The target is a bacterial YbjN domain-containing protein.

Target sequence: MRTKEDVEQYLIDLDTDYEVVDEGLYRLIDDVQDVEDIFVHVTGPLVIFSVRLMKVPTHNIEAFYRKLLELNATALVAGAYGIDGNDVMITDTLQLENLDYNEFLASIESLAMAINEHYPMLKKMTAQ

Starting nanobody (both chains are numbered sequentially): EVQLVESGGGLVQAGGSLRLSCVASGITLSTFVTAWYRQPPGNERDWVATILLEETYYADSVKGRFTVSRDNAKNTLYLQMNSLEPEDTATYYCWDNRDVIWGQGTLVTVSS

The two are predicted to dock like this:
């Protein structure tokens, strides 16, 4: 059975800078300007990986949402795009008790890939 | 200004009930994840309950006695606490995925 302390060990093994923002909430320090950092949040039985990628655009919203759904279907190894209020999020939610390092790493790598490969194209869609 | 304001705490006898409220202002409560935590006197903050989308999760010590809920129209998170025990004495805090700030909390004291 895995615990919050196991997740902290995974962060150490990842060998990247991170900040403890609060009990069970970790910010992965990445120097990607314009995009917020990736967060790992251990809350009860859950480990939630998330990033707030950008704001929802004010026009062409239907085409934008369709693109997010297409990316969900074809272009994410783990996690999914979603909307939280006016924010575009990528999230992956895993069960803490069975979380191994390989699954932990896969979620982080999926979010990092989306930031690097999807964000520039999505940003251009909002530049109208 | 963004803030979370907890209320509804107080002194209650063991076996009693309280309903806590957390009102968000300056920001809309996350529709993704929100949670309640508590800090017993002289101890670290402990997790109590989480809402993830429409799923609810509870610490073993409160399962069956506490119910978390959310009213998005009122921008408010609730914690219904029944069958209170002295071990539930703590300052209760709400947390929201969009912010990393805590309010002052609301003190719940359960007497035997």
């Amino acid at each position: 059975m895995r615990t919050k302390e196991d997740v902290e060990q995974y962060l150490i093994d990842l060998d990247t800078d991170y900040e403890v923002v609060d009990e069970g909430l970790y910010r992965l320090i990445d120097d990607v300007q314009d995009v917020e950092d990736i967060f790992v949040h251990v809350t009860g039985p859950l480990v939630i990986f998330s990033v707030r990628l950008m704001k929802v655009p004010t026009h062409n919203i239907e085409a934008f949402y369709r693109k997010l759904l297409e990316l969900n279907a074809t272009a994410l190894v783990a996690g999914a795009y979603g909307i939280d209020g006016n924010d575009v999020m990528i999230t992956d939610t895993l069960q803490l008790e069975n979380l191994d390092y390989n699954e932990f790493l896969a979620s982080i790598e999926s979010l990092a890939m989306a930031i690097n490969e999807h964000y520039p194209m999505l940003k251009k869609m909002t530049a109208q | 200004e963004v803030q979370l304001v907890e209320s509804g705490g107080g002194l209650v006898q063991a076996g009693g009930s309280l309903r806590l409220s957390c009102v968000a202002s300056g920001i809309t409560l996350s529709t993704f994840v929100t949670a309640w935590y508590r800090q017993p006197p002289g101890n670290e903050r402990d997790w109590v309950a989480t809402i993830l989308l429409e799923e609810t999760y509870y610490a073993d010590s409160v399962k069956g006695r506490f119910t978390v809920s959310r009213d998005n129209a009122k921008n408010t998170l609730y914690l219904q606490m029944n069958s209170l025990e002295p071990e539930d004495t703590a300052t209760y805090y709400c947390w929201d995925n969009r912010d990393v700030i805590w309010g002052q909390g609301t003190l719940v004291t359960v007497s035997s």

All structures and binding effects described here come from computation, and none has been measured.

Q: How would T31→Y, in CDR1, change the binder's engagement with the target?

A: It is predicted to weaken engagement. The binder's T31 hydrogen-bonds to target D84 through both backbone and side chain. Tyrosine holds its hydroxyl much farther out and probably cannot reproduce that arrangement, though the variant has no reliable pose to check. The starting design remains our reference, the best so far.

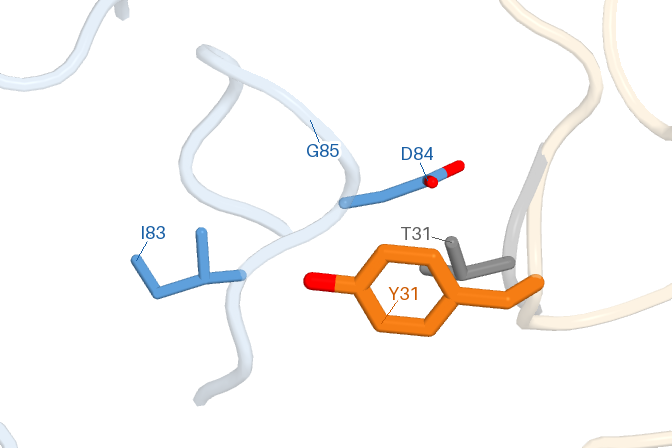
T31→Y laid onto the earlier pose near target I83, D84 and G85, with the old side chain gray, the new one orange and target residues blue. These views use one predicted model apiece and draw its polar contacts as dashes; the text goes by what most predictions agree on, which may be fewer bonds.

Q: Claim: the L52→I variant, altered in CDR2, binds better than the reference. Agree or disagree?

A: Disagree; it is predicted to bind far worse. The binder's L52 rests against target L46 and T93. Isoleucine is similarly hydrophobic and the same size, so shape may be the difficulty, but the modelled complex is too uncertain to show how. We keep leucine.

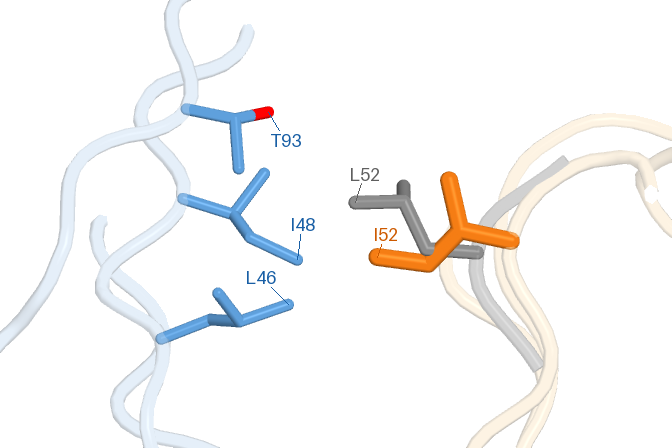
L52→I beside target L46, I48 and T93.

Q: Does S30→R, in CDR1, leave binding unchanged?

A: No, predicted binding falls sharply. The binder's S30 hydrogen-bonds to target D84. Arginine might seem a natural partner for an aspartate, yet no convincing pose emerges. A long side chain may be unable to replace serine's close-range bond, and serine stays.

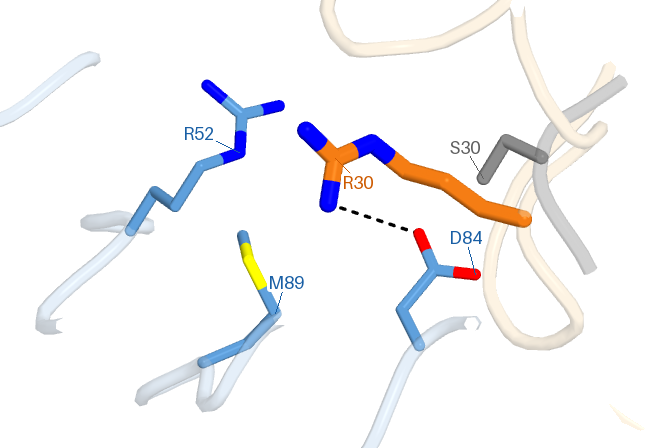
S30→R with target R52, D84 and M89.

Q: Can I order R98→K, in CDR3, without worrying about losing binding?

A: Yes, binding is expected to hold about steady. The binder's R98 forms salt bridges with target D84 and D87 but lies near the positive R52 and K55. Lysine gives up both bridges and those close like charges, still touches target R52, and hydrogen-bonds to it through the backbone. Losses and gains may cancel, and the reference is unchanged.

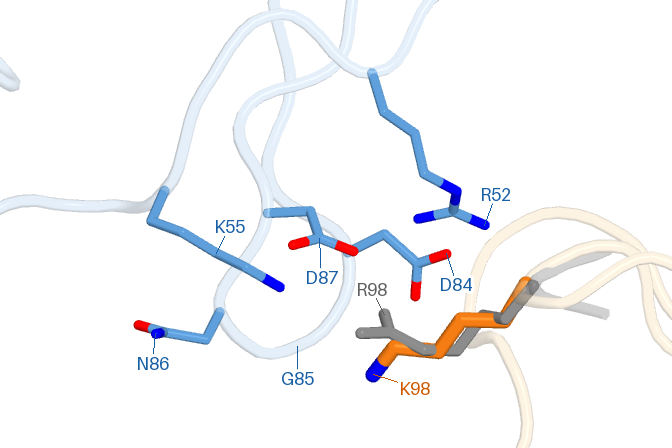
R98→K among target R52, K55, D84 and D87.

Q: How would L52→G in CDR2, together with R98→Y in CDR3, change engagement?

A: The prediction is weaker engagement. Glycine removes the side chain that meets target L46 and T93, while tyrosine removes the charge that pairs with target D84 and D87. Either could matter, and there is no trustworthy pose to consult. Neither substitution is kept.

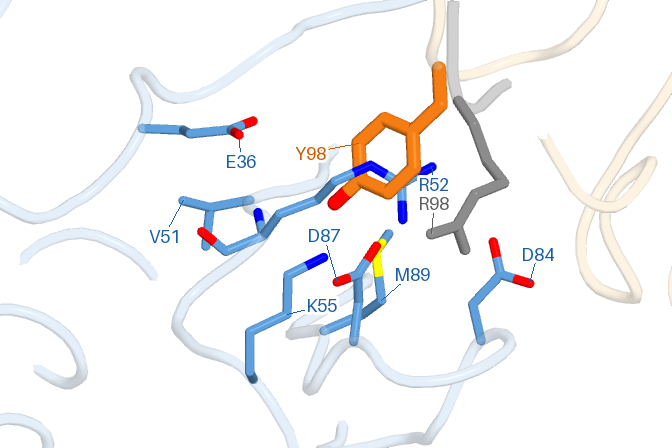
R98→Y laid onto the earlier pose near target R52, D84 and D87.

Q: Claim: the V100→R variant, altered in CDR3, outperforms the reference. Agree or disagree?

A: Agree, it binds better in the model. Valine touches target V21 and L25. Arginine keeps L25, lies against target F39 and reaches a salt bridge with E36, although it also approaches the positive R52. Meanwhile the binder's R98 loses contact with target R52 and D87. A long side chain with a charged tip seems to suit this hydrophobic patch with an acidic edge. This variant becomes the reference.

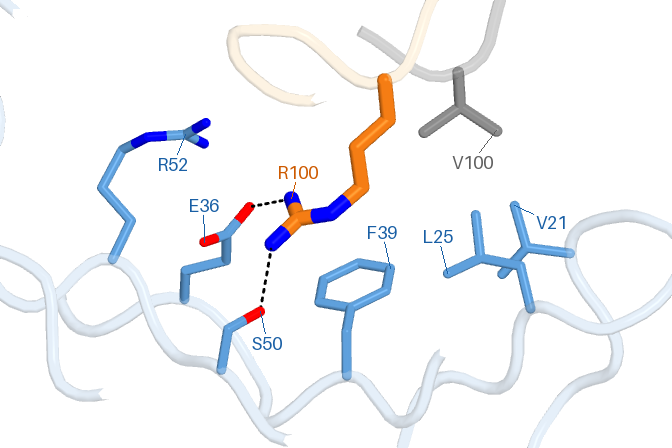
V100→R with target L25, E36, F39 and R52.

Q: Does combining L52→T in CDR2 with R98→K in CDR3 leave binding unchanged?

A: No, predicted binding goes up. The binder's T52 only grazes target L46, while K98 lies against target D84, D87 and M89, with its salt bridge now to D87 instead of D84. The binder's W95 also picks up target L25, and its N97 bonds to H41, though F32 leaves target I48 and T91. Lysine alone was about neutral, but that was before R100 arrived, so we cannot assign the credit. Both substitutions enter the reference.

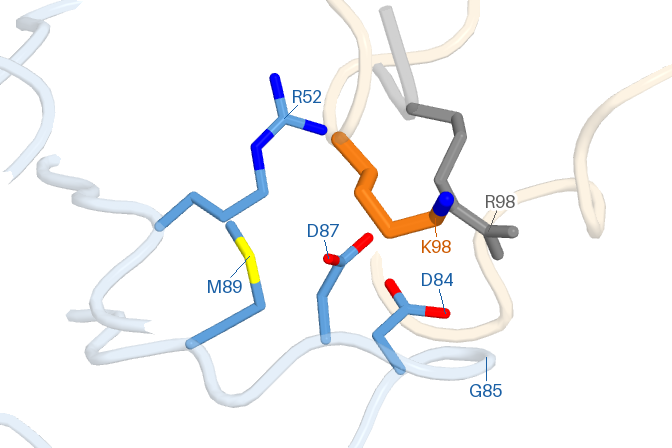
R98→K from this pair, with target R52, D84, D87 and M89.

Q: Can I order T31→K with F32→Y, both in CDR1, without risking binding?

A: No, a large drop is predicted. In the reference, T31 hydrogen-bonds to target D84 and F32 sits against target G82 and D84. Lysine removes one hydroxyl, and tyrosine adds another that may lack room or a partner. With two changes and no dependable pose, the cause remains open. We discard both.

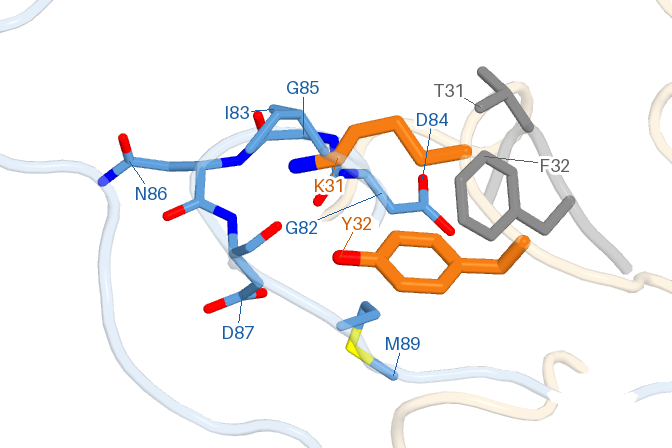
T31→K and F32→Y laid onto the earlier pose near target G82, D84 and M89.

Q: What would N97→H, in CDR3, do to engagement?

A: Predicted engagement stays about the same. Asparagine hydrogen-bonds to target H41. Histidine preserves that bond, adds one to target S50, and rests its ring against H41 and I48. The contacts do not explain why these additions bring no clear gain. The reference retains N97.

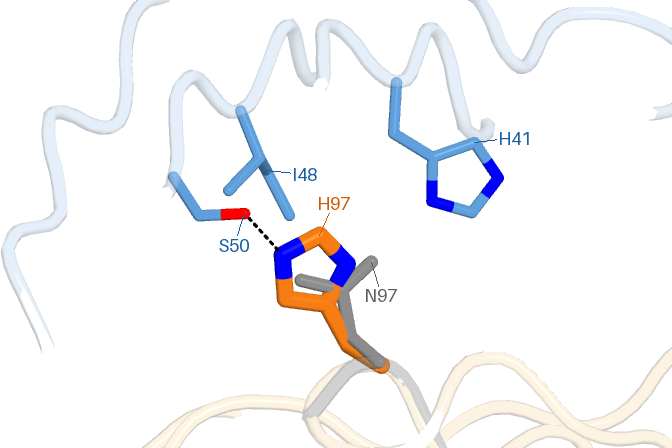
N97→H beside target H41, I48 and S50.

Q: Claim: the S30→Y variant, altered in CDR1, is the better binder. Agree or disagree?

A: Disagree; modelled binding is much worse. Serine's bond to target D84 disappears, and tyrosine finds no lasting contact. The binder's neighbouring T31 also loses its backbone bond to D84, suggesting that the bulky ring unsettles the loop's hold. Serine remains.

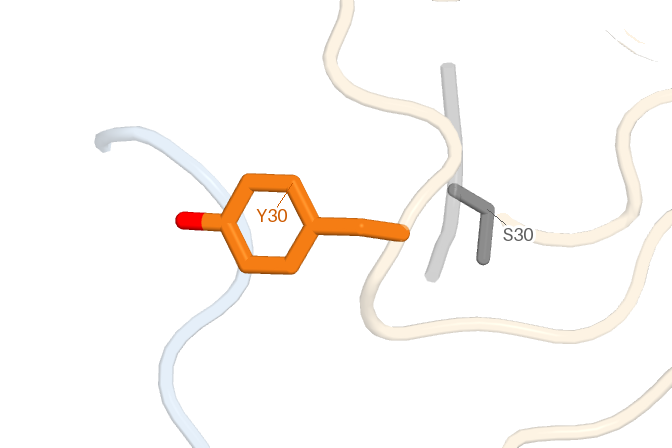
S30→Y with the earlier binder laid onto the new pose, where no target residue is near enough to draw.

Q: Does Y57→I in CDR2, paired with W95→A in CDR3, leave binding unchanged?

A: No, computed binding drops steeply. The binder's Y57 covers target P45 and L46, whereas isoleucine reaches only P45. Its W95 lies against target L25 and H41, whereas alanine makes no consistent contact. Lost aromatic packing is a plausible cause, though we cannot divide it between the two sites. Both rings stay.

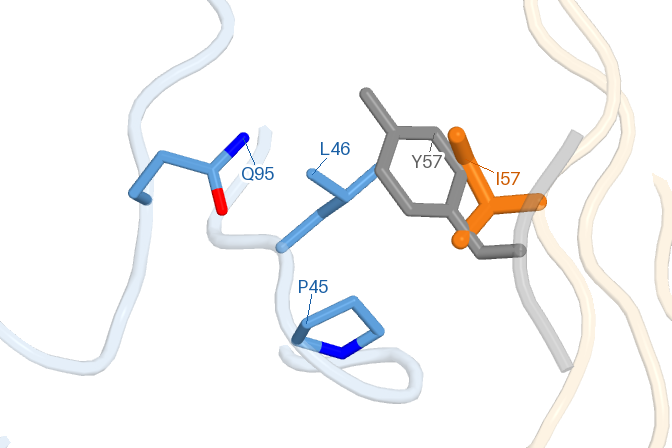
Y57→I from this pair, near target P45, L46 and Q95.

Q: Can I order R100→F, in CDR3, and count on keeping binding?

A: No, binding is expected to drop. The reference's R100 touches target F39, forms a salt bridge with E36 and hydrogen-bonds to S50. Phenylalanine contacts L25 and F39 but can make neither polar interaction. As with the original valine, hydrophobic contact alone appears to offer less, so we keep arginine.

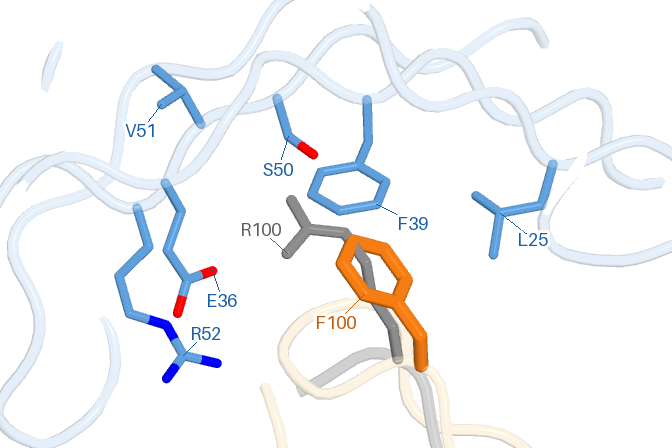
R100→F with target L25, E36, F39 and S50.

Q: How would T31→H, in CDR1, change engagement?

A: It greatly weakens predicted engagement. Histidine keeps the backbone bond to target D84 but loses the side-chain bond, and the binder's F32 slips off target G82. Read alongside the tyrosine variant, this suggests that the site needs a hydroxyl close to the backbone. T31 stays.

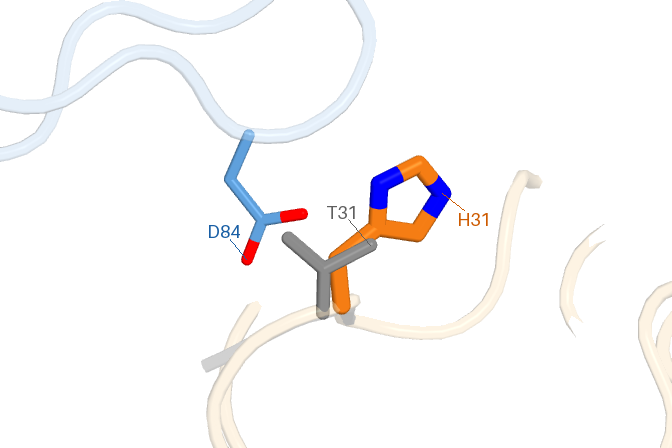
T31→H beside target D84.

Q: Claim: the S30→T variant, altered in CDR1, improves on the reference. Agree or disagree?

A: Disagree; it is predicted to bind worse. Threonine has a hydroxyl too, yet it merely brushes target D84, where serine makes a hydrogen bond. The binder's K98 gains a bond to the D84 backbone, apparently without compensating. Even one extra methyl group may misplace the hydroxyl, and we retain serine.

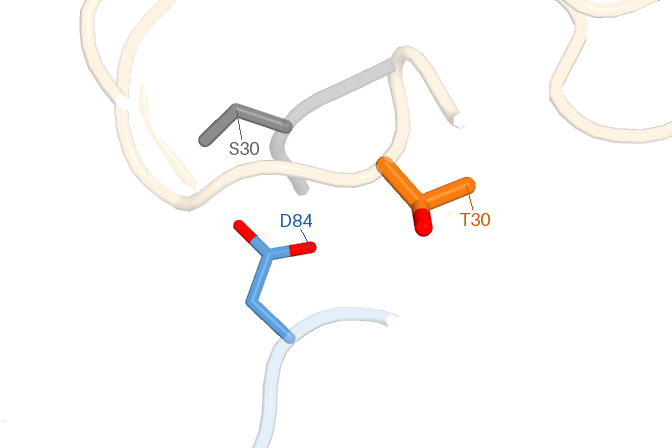
S30→T beside target D84.

Q: Does R100→N, in CDR3, leave binding unchanged?

A: No, modelled binding goes far down. Asparagine touches target L25 but loses arginine's contacts with E36, F39 and S50. Elsewhere, the binder's T31 loses its side-chain bond to target D84, W95 leaves L25, and N97 releases H41. Polarity without length or charge seems insufficient, so R100 remains.

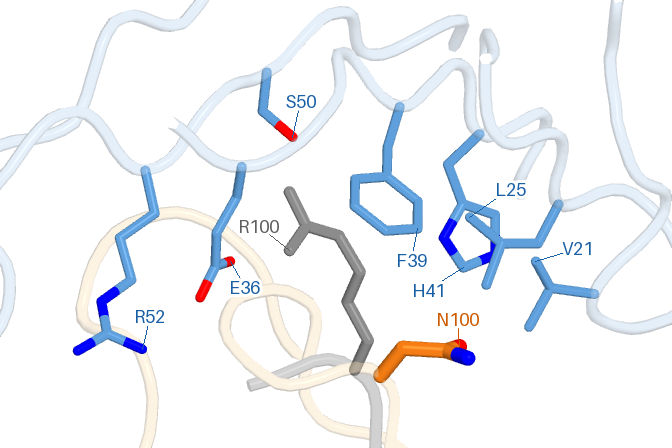
R100→N with target L25, E36, F39 and S50.

Q: Can I order T28→I in CDR1 with T50→K in CDR2 without losing binding?

A: No, binding is predicted to fall a long way. The binder's T28 rests on target G85, and its T50 lightly touches target T43 and L46. Lysine could crowd that uncharged surface, or isoleucine could disturb CDR1, but the pose is too uncertain to tell. Neither is carried forward.

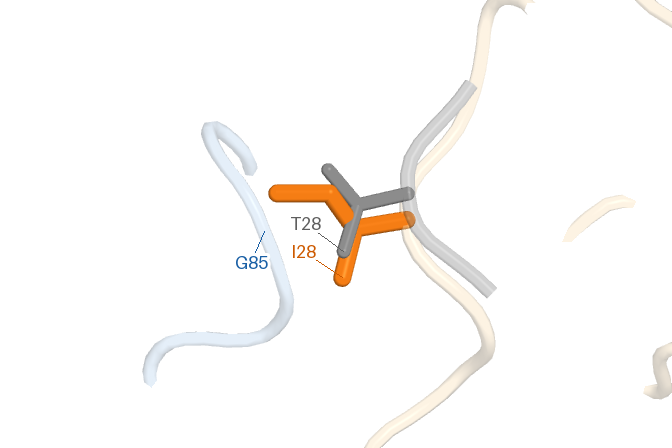
T28→I laid onto the earlier pose near target G85.

Q: How would V33→A, in CDR1, change engagement?

A: It strengthens predicted engagement. Valine sits against target I48, which alanine hardly reaches. However, the binder's F32 trades its packing against target G82 and D84 for I48 and S50, and gains a backbone hydrogen bond to D84. The smaller side chain may leave room for its neighbour's ring to settle. This variant becomes the reference.

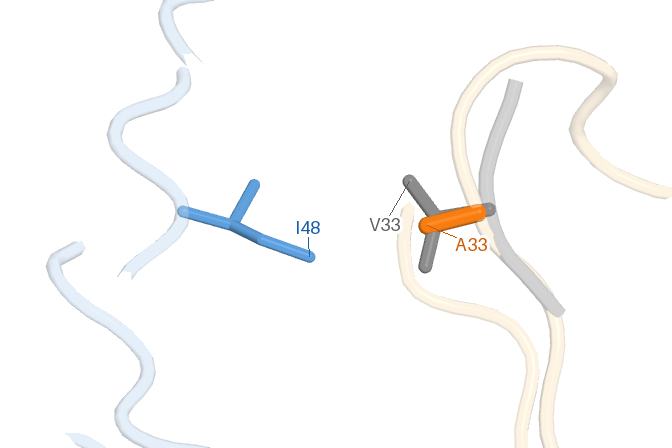
V33→A beside target I48.

Q: Claim: the variant with L29→V in CDR1 and W95→H in CDR3 beats the reference. Agree or disagree?

A: Disagree; it binds far worse in the model. Binder position 29 only skims target D84 with either residue. At 95, histidine loses target L25 and scarcely meets H41. The binder's T31 also loses its side-chain bond to D84, and F32 leaves target I48 and S50. Shrinking the tryptophan may be responsible, but valine could also shift CDR1. Neither is kept.

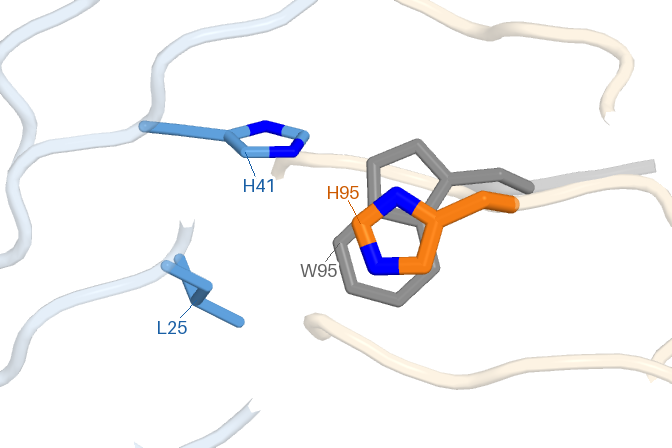
W95→H from this pair, with target L25 and H41.

The best design overall carries V33→A, L52→T, R98→K and V100→R. It has a confidently modelled interface and is predicted to bind far better than the starting nanobody.

Final sequence: EVQLVESGGGLVQAGGSLRLSCVASGITLSTFATAWYRQPPGNERDWVATITLEETYYADSVKGRFTVSRDNAKNTLYLQMNSLEPEDTATYYCWDNKDRIWGQGTLVTVSS

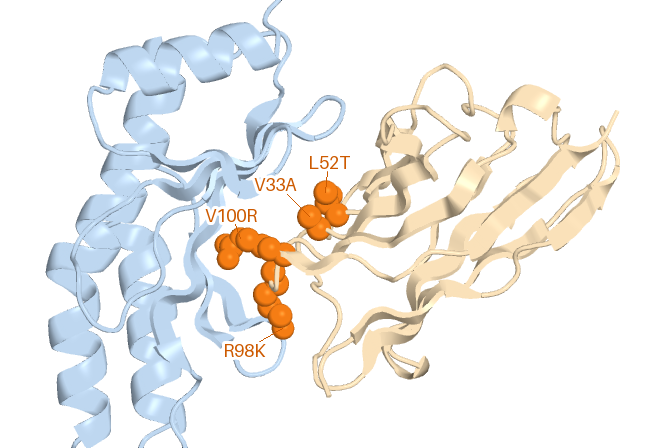
The final complex, with the target pale blue, the binder pale orange and side chains that differ from the start as orange spheres.

What does this target want from a binder? Around target D84, the predictions favor small hydroxyl side chains, specifically serine at binder position 30 and threonine at 31. Next to them, they favor phenylalanine at 32 lying across target I48, S50, M89 and T91, with a small alanine at 33.

In CDR3, they favor arginine at 100, spanning target F39 to reach E36 and S50. Lysine at 98 pairs with target D87, though its advantage appears only in company with threonine at 52. Asparagine and histidine serve about equally at 97, bonding to target H41.

The binder's W95 covers target L25 and H41, and its Y57 covers P45 and L46. Both rings look worth preserving, although they were replaced only in double variants. The binder's D99 pairs with target R52, and its framework Y37, W47 and W102 meet target T43, G44/P45 and D22 respectively, but none of these was varied.

The predictions argue against larger side chains at binder positions 30 and 31, short or uncharged ones at 100, and isoleucine at 52. Even a conservative substitution can be costly against this surface.